Interface variants of a nanobody against Entamoeba histolytica profilin-1

The starting design was a 118-residue nanobody (VHH) modelled against the N-terminal and C-terminal helices of profilin-1, an actin-binding protein, from Entamoeba histolytica. All structures and binding outcomes described here were computed rather than measured.

Target sequence: MSWQSYVDSFLVGAGKGMGGAIIGLQGGVWAASANCTPSAQESVAIGTACASNIAGLQQTGVVIGGKKYMITRVDADEGTAMGKKGAEGISIYKTKQAVIIGYFSDASVSAGQNSDATYKCAKYLMDAGY

Starting design: QVQLVESGGGMVQPGGSLRLSCAASGFTLRKYLMSWVRRAPGKGPEWVSTIFPDSDETNYADSVKGRFTISRDNAKNTLYLQMNSLKPEDTALYYCAAMGPKEKSEHWGQGTQVTVSS

Predicted structure:
Amino acid sequence: MSWQSYVDSFLVGAGKGMGGAIIGLQGGVWAASANCTPSAQESVAIGTACASNIAGLQQTGVVIGGKKYMITRVDADEGTAMGKKGAEGISIYKTKQAVIIGYFSDASVSAGQNSDATYKCAKYLMDAGY
Amino acid sequence: QVQLVESGGGMVQPGGSLRLSCAASGFTLRKYLMSWVRRAPGKGPEWVSTIFPDSDETNYADSVKGRFTISRDNAKNTLYLQMNSLKPEDTALYYCAAMGPKEKSEHWGQGTQVTVSS
């Protein structure tokens, strides 16, 4: 299974303290780094919200590994969202079949760096038909 | 048929250097996401480094950043891993892996052993 290779190459490797996850639009964790592992229930909530109404995440927030991130930006047309919890942040990118989540916690990493890494991973999946 | 063949492994003292090579045949290495992955004794696979298709962009695991350098030579269709300041915890079987632009285009070599010991 190569999904973990995508998380490692595009997300974990993008910077210090970075990580992420790939989940299905109906839930299910396809791969995740240790520092960004949704529970099964969390993956269903995130996946279905992204599939149906990603803008609603601004009202609900996003919970990953029991940590709640406040969603500060959504682009419903692009299928993207960004959120934070203190110094930690996430970037979310919906594709045709999946949701890519990029995570950062280190002060040396900007939200822009994290969103760029998340986008690159999502684009690679979309180019392969995901 | 796609083939990846690693070489350059061996025994080295802590602080030493090695350069691993991965010769690719049956595909154009530049078009693939190319990675080094290692498996230490009794442990699962650990991602080490990746070089991205159609660019010189590279990413590294925190444990090797600043010590290891991934590179490729498109004319020779070969991937490299320069390993400096080697530590005993770098001891592992090192694999070259290719992930293509299409789903299920994943290829692995047989690995080359690196042993860092006094």
């Amino acid at each position: 299974m190569s999904w973990q290779s995508y998380v490692d190459s595009f997300l974990v490797g993008a910077g210090k303290g970075m990580g992420g996850a790939i989940i299905g639009l109906q839930g299910g964790v396809w791969a995740a780094s240790a520092n960004c592992t949704p529970s099964a229930q969390e993956s269903v909530a995130i996946g279905t919200a992204c599939a149906s109404n990603i803008a609603g995440l601004q009202q609900t927030g996003v919970v990953i590994g029991g940590k709640k991130y406040m969603i500060t930006r959504v682009d419903a047309d692009e299928g993207t969202a960004m959120g934070k919890k203190g110094a930690e942040g996430i970037s979310i990118y919906k594709t045709k079949q999946a949701v890519i989540i990029g995570y950062f916690s280190d002060a040396s990493v900007s939200a822009g760096q994290n969103s760029d890494a998340t986008y690159k991973c999502a684009k690679y999946l979309m180019d392969a038909g995901y | 048929q796609v083939q990846l063949v690693e070489s350059g492994g061996g025994m080295v003292q802590p602080g030493g250097s090695l350069r691993l090579s991965c010769a690719a045949s049956g595909f154009t290495l530049r078009k693939y996401l190319m990675s080094w992955v290692r498996r230490a004794p009794g442990k699962g696979p650990e991602w080490v480094s990746t070089i991205f298709p159609d660019s010189d962009e590279t990413n590294y695991a925190d444990s090797v950043k600043g010590r290891f350098t991934i590179s490729r030579d498109n004319a020779k269709n070969t991937l490299y891993l320069q390993m400096n300041s080697l530590k005993p915890e770098d001891t592992a079987l090192y694999y070259c892996a290719a992930m293509g632009p299409k789903e299920k285009s994943e290829h692995w070599g047989q690995g080359t052993q690196v042993t860092v010991s006094s």

Residues are numbered sequentially along each chain, not by an antibody scheme. In the starting model, binder L33 in CDR1 lay against target S9, F10 and Y124, and framework W47 covered target D8, S9 and G13. In CDR2, T50 and N59 hydrogen-bonded to target S9, F52 met target F10, and E57 formed a salt bridge with target K120. CDR3 reached target S2, S5, Y6 and Y124. All mutations were in the binder, and each variant was made from the best design up to that point, called the parent.

(1) S35T and G100V were made together. S35 in CDR1 had grazed target S9, and the backbone of G100 in CDR3 had hydrogen-bonded to target Y124. Versus the parent, the pair was predicted to bind better, and it was carried forward. T35 still grazed target S9, and V100 only brushed target Y6. However, the binder's L33 backbone now bonded to target Y124, and binder P101 settled against target Y6 and A128. A reseating of CDR3 may explain the gain, though neither mutation could be credited alone.

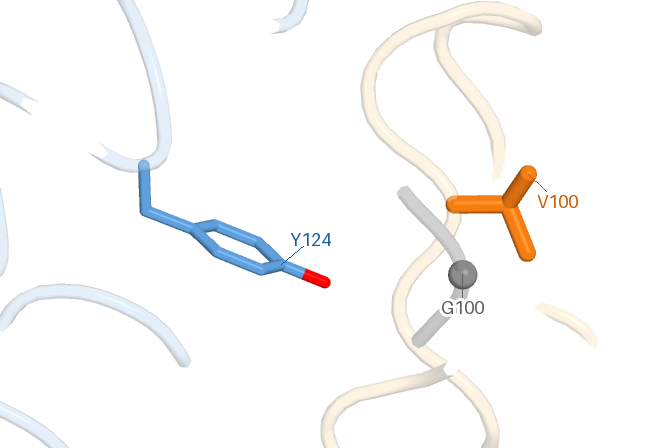
G100V near target Y124, with the old residue in gray, the new one in orange and the target in blue. Throughout, dashed lines are the polar contacts of just the one model drawn; only those that persist from model to model count as bonds in the text.

(2) M99N replaced a CDR3 methionine that had rested on target S5 and Y6 and bonded through its backbone to target Y124. The variant behaved as an improved binder in the model and became the parent. N99 retained only the Y6 contact, while binder F52 gained packing against target S9. The shorter side chain may have let neighboring residues settle closer.

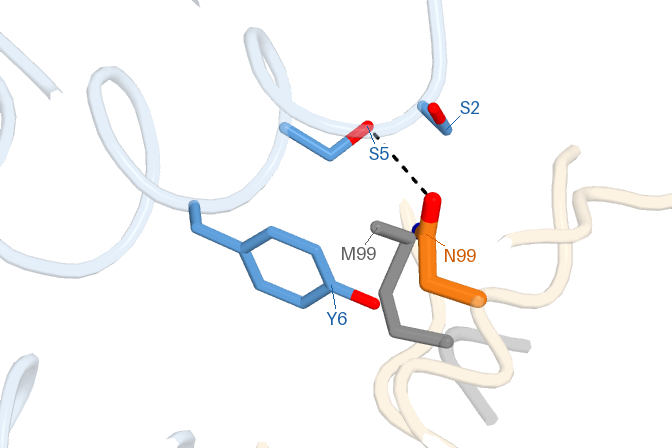
M99N with target S2, S5 and Y6.

(3) F52L, P53V and V100M were combined. In CDR2, F52 had contacted target S9 and F10 and P53 had contacted target Y124, while V100 had brushed target Y6. With these mutations included, the binder was expected to track the parent closely, and the parent was retained. L52 kept only F10, and V53 and M100 made marginal contacts. Elsewhere, binder N99 gained a backbone hydrogen bond to target Y124, and binder P101 reached target L125 and Y130. Gains in CDR3 may have offset looser CDR2 packing.

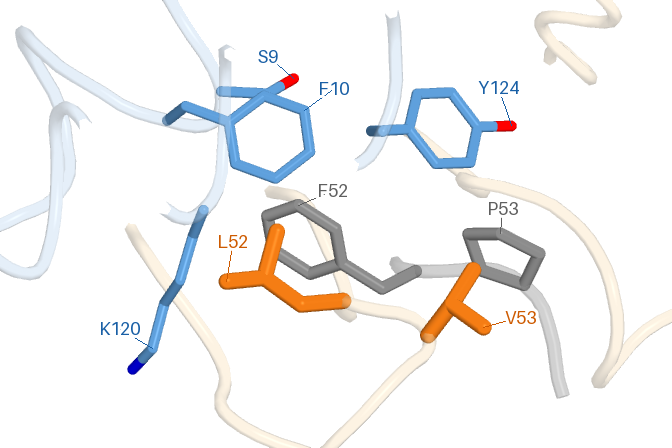
F52L and P53V with target S9, F10, K120 and Y124.

(4) N99Q, K104L and E106S all altered CDR3. N99 had leaned on target Y6 and K104 on target Y130, while E106 had contacted target M1 and S2 and hydrogen-bonded to target S5 and the S2 backbone. Versus the parent, the variant was predicted to bind far worse and was dropped. It could not be placed reliably on the target. Removing the glutamate's hydrogen bonds was a plausible cause, but no mutation was isolated.

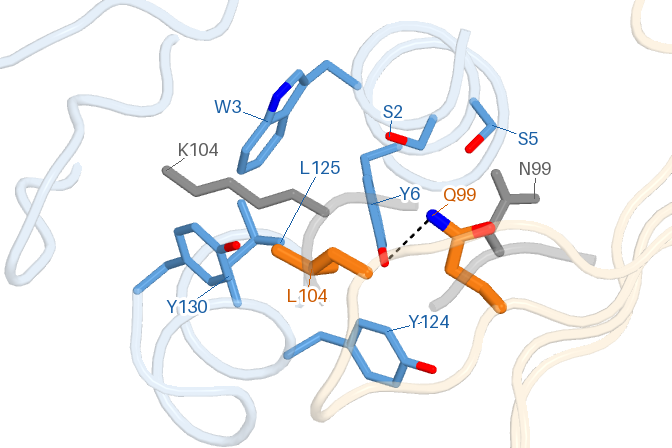
K104L and N99Q with target residues including S5, Y6, Y124 and Y130.

(5) T35S restored the original serine where threonine had lightly touched target S9. The variant behaved as a compromised binder in the prediction, so T35 stayed. S35 touched S9 just as lightly. Binder E106 lost its packing against target S2, while binder N99 gained a backbone bond to target Y124 and binder K102 met target A128. These mixed changes did not clearly explain the decline.

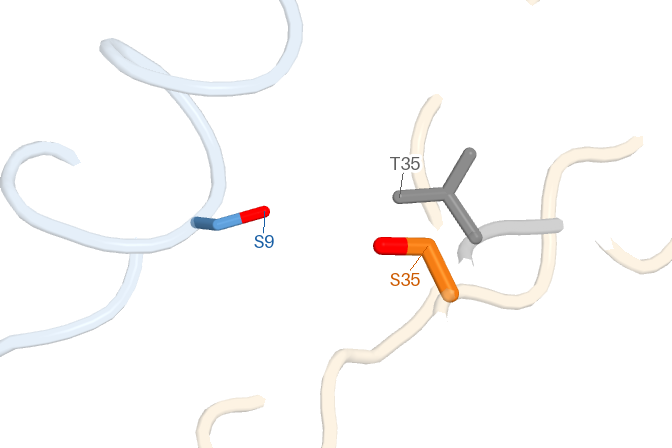
T35S beside target S9.

(6) K102E reversed the charge of a CDR3 residue that had only skimmed target A128. With K102E included, the binder was expected to outbind the parent, and the mutation was kept. E102 sat more firmly against A128. No salt bridge appeared, so the contacts gave no evidence that the negative charge itself was responsible.

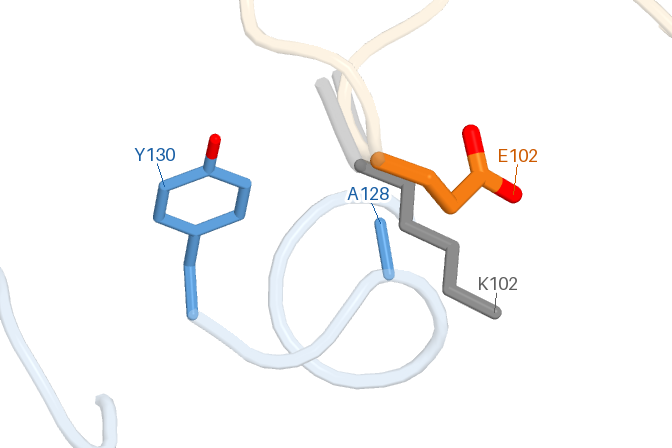
K102E with target A128 and Y130.

(7) N59L changed a CDR2 asparagine that had hydrogen-bonded to the backbone of target S9 and lain against target G13. Versus the parent, N59L was predicted to bind far worse and was discarded. The model gave no dependable binding arrangement. Leucine is similar to asparagine in size, but its side chain cannot form hydrogen bonds, suggesting that the amide had helped anchor CDR2 to the helix.

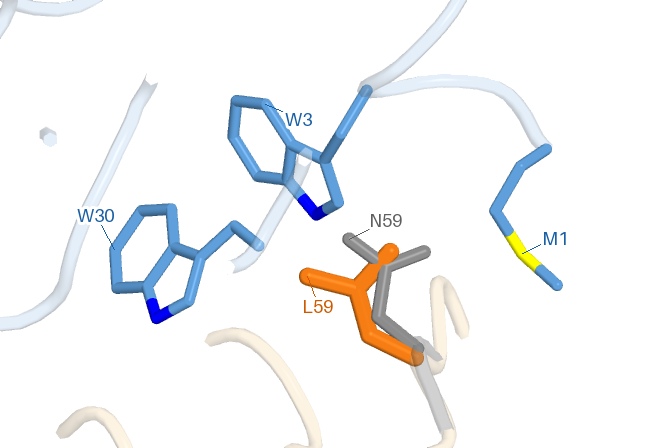
N59L, with the parent superposed on the variant, and target M1, W3 and W30.

(8) F52I removed the CDR2 aromatic ring that had rested on target S9 and F10. The variant behaved as a severely compromised binder in the model and was not kept. I52 contacted only F10. Binder P101 lost its backbone bond to target Y130, and binder E106 and W108 lost packing on target S2 and M1, respectively, although new hydrogen bonds formed to target Y6 and Y124. Leucine had also given up S9 yet was tolerated within variant 3, so the β-branched shape of isoleucine may have been the difficulty.

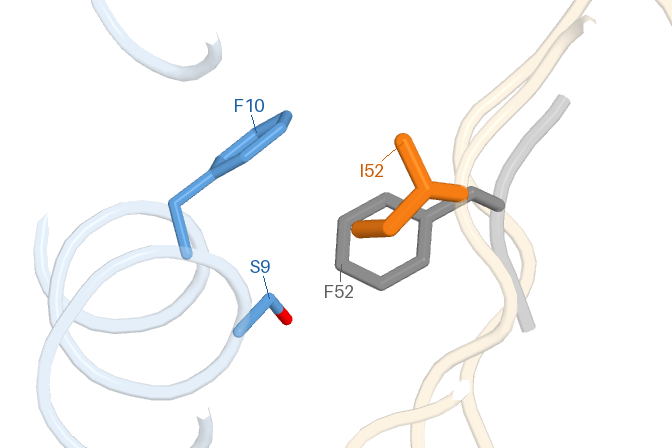
F52I with target S9 and F10.

(9) F52I was combined with P101Y and E102L. F52 had contacted target S9 and F10, and E102 had contacted target A128. P101 had lain against target Y124 and A128, with a backbone bond to target Y130. With this set included, the binder was expected to underperform the parent by a wide margin, and the parent stood. No trustworthy complex emerged. F52I alone had been very damaging in the model, so the effect of the CDR3 mutations could not be judged.

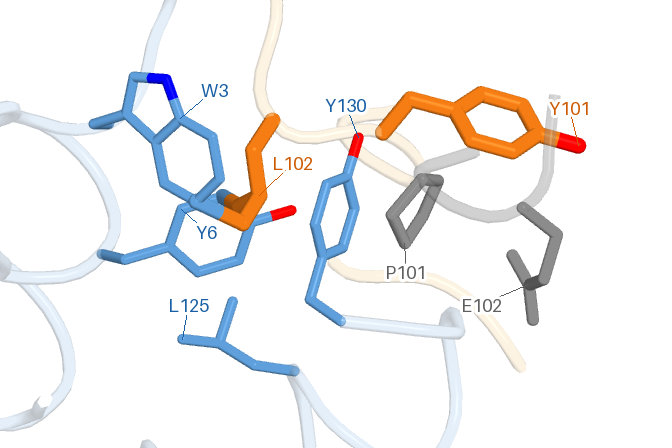
E102L and P101Y, with the parent superposed on the variant, and target W3, Y6, L125 and Y130.

(10) P101A and S105P removed one CDR3 proline and introduced another. P101 had engaged target Y124, A128 and Y130, whereas S105 had scarcely reached target S2. Versus the parent, the pair was predicted to bind far worse and was set aside. The binder's position on the target was uncertain. Because proline restricts the backbone, either mutation could have distorted the loop, and alanine also offered less surface for packing.

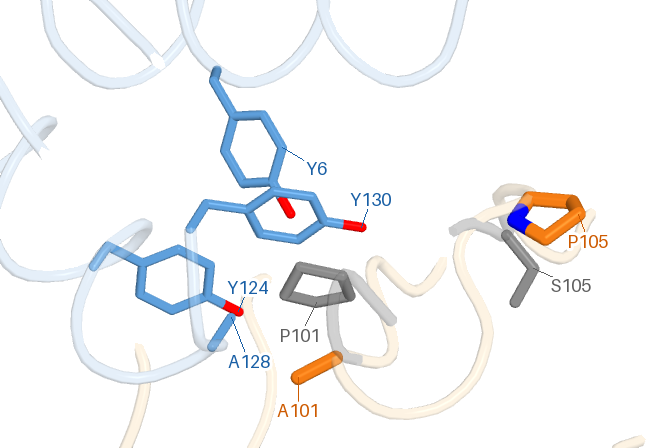
P101A and S105P with target Y6, Y124, A128 and Y130.

(11) T50L replaced a CDR2 threonine that had packed against and hydrogen-bonded to target S9. The variant behaved as a greatly weakened binder in the prediction and was rejected. The nanobody adopted a different orientation, with L50 against target G28. A larger side chain lacking a hydroxyl probably did not suit the close polar contact with S9.

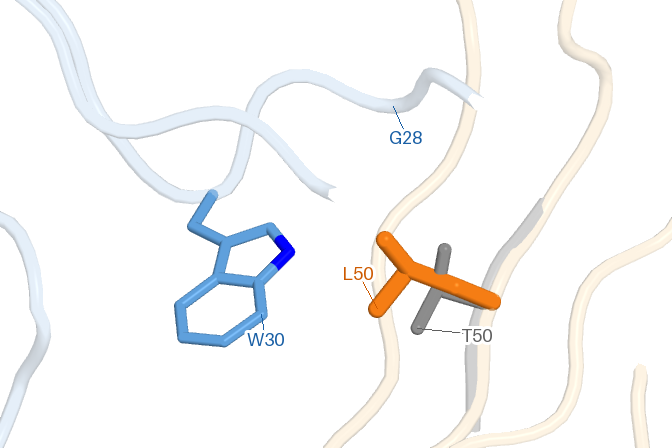
T50L, with the parent superposed on the variant, and target G28 and W30.

(12) K104R preserved the positive charge of a CDR3 residue that had lain against target Y130. With K104R included, the binder was expected to outbind the parent slightly, and it became the new parent. R104 kept that packing and added hydrogen bonds to target Q97 and Y130, while binder W108 lost its packing on target M1. The greater reach and bonding capacity of the guanidinium group probably supplied the small gain.

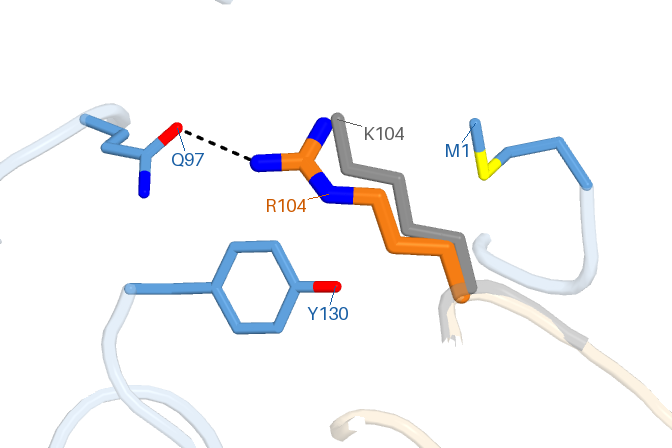
K104R with target M1, Q97 and Y130.

(13) L29V, T35S and V100N were made together. L29 in CDR1 had made no consistent target contact, and T35 and V100 had only grazed target S9 and Y6, respectively. Versus the parent, the variant was predicted to bind better, and all three mutations were carried forward. The new residues were no more engaged than the old, but binder P101 gained packing against target L125, suggesting an indirect effect on loop shape. T35S alone had been unfavorable in variant 5, so its cost was perhaps outweighed or absent in this background.

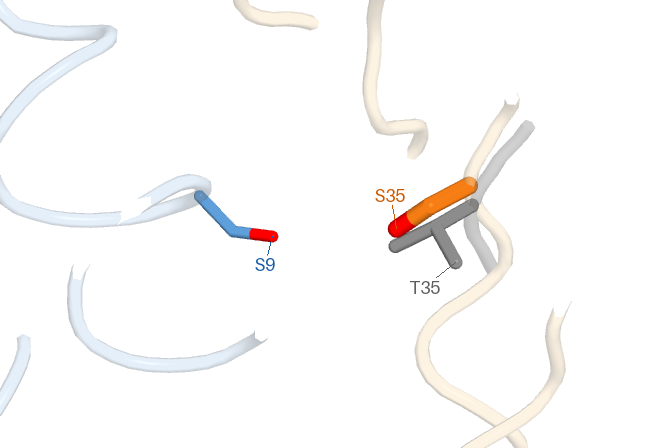
T35S with target S9.

(14) E102K returned lysine to the position where glutamate had rested on target A128. In the model, the variant behaved as a binder equivalent to the parent, and E102 was retained. K102 also packed against A128, although binder P101 lost its backbone bond to target Y130. The advantage of glutamate in variant 6 therefore seemed to depend on the surrounding sequence.

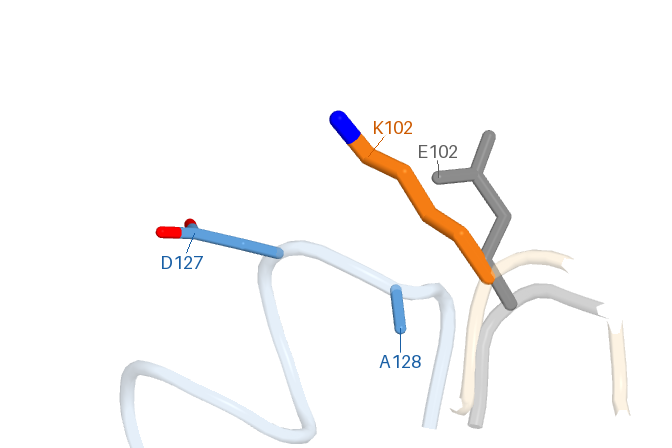
E102K with target D127 and A128.

(15) N99L, E102K and R104K were combined. N99 had hydrogen-bonded to target S5 and contacted target Y6, E102 had met target A128, and R104 had lain against target M1 and Y130, bonding to the latter. With these mutations included, the binder was expected to match the parent closely, and the parent was kept. L99 packed against S5 and Y6, K102 held A128, and K104 only brushed M1 and Y130. Binder E106 gained contact with target M1, while binder P101 lost its bond to target Y130. Added packing may have balanced the lost hydrogen bonds.

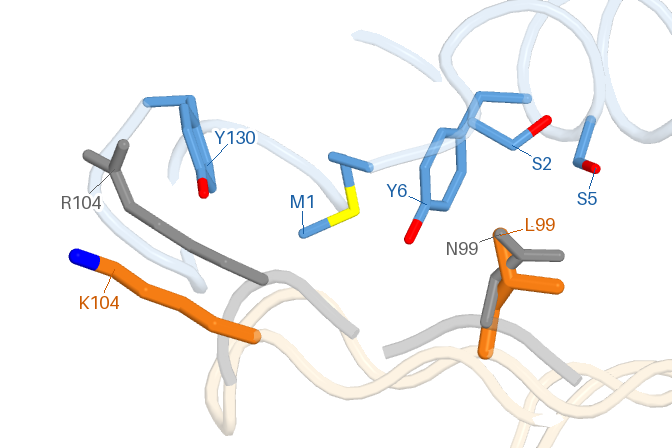
N99L and R104K with target M1, S2, S5, Y6 and Y130.

The best design overall was variant 13, which differed from the start by L29V, M99N, G100N, K102E and K104R. It was predicted to bind far better than the starting design, and its interface was modelled with confidence.

Final design: QVQLVESGGGMVQPGGSLRLSCAASGFTVRKYLMSWVRRAPGKGPEWVSTIFPDSDETNYADSVKGRFTISRDNAKNTLYLQMNSLKPEDTALYYCAANNPEERSEHWGQGTQVTVSS

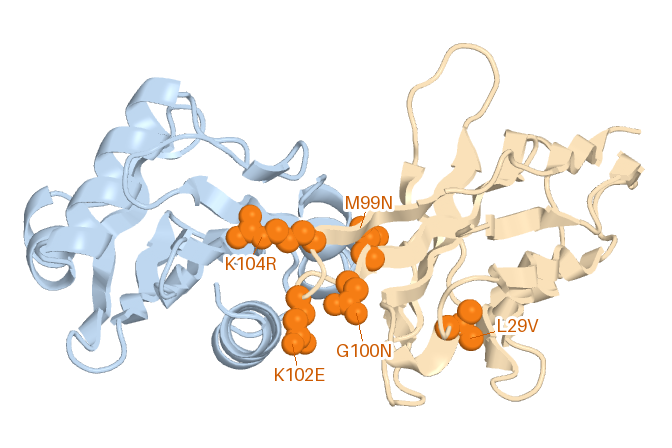
The final complex, with the target in pale blue, the binder in pale orange and the side chains that differ from the start as orange spheres.

On the target's N-terminal helix, the predictions favored compact hydrogen-bonding residues surrounded by hydrophobic packing. Binder T50 and N59 bonded to target S9, while binder L33, W47 and F52 covered the helix face from target Y6 to G13. Framework D62 extended the interface to target K16 and G17. At the target's C-terminal end, they favored a CDR3 that seated P101 among target Y6, Y124, L125 and A128. Arginine was slightly preferred at binder position 104, beside target Y130, and binder E106 bonded to the backbone of target S2.

Binder positions 99, 100 and 102 were more permissive, accepting asparagine or leucine, several side chains, and either charge, respectively, depending on context. The predictions argued against leucine at binder positions 50 and 59 and isoleucine at 52. On the weaker evidence of combined mutations, they also disfavored replacing P101, placing proline at 105, or changing N99, K104 and E106 together.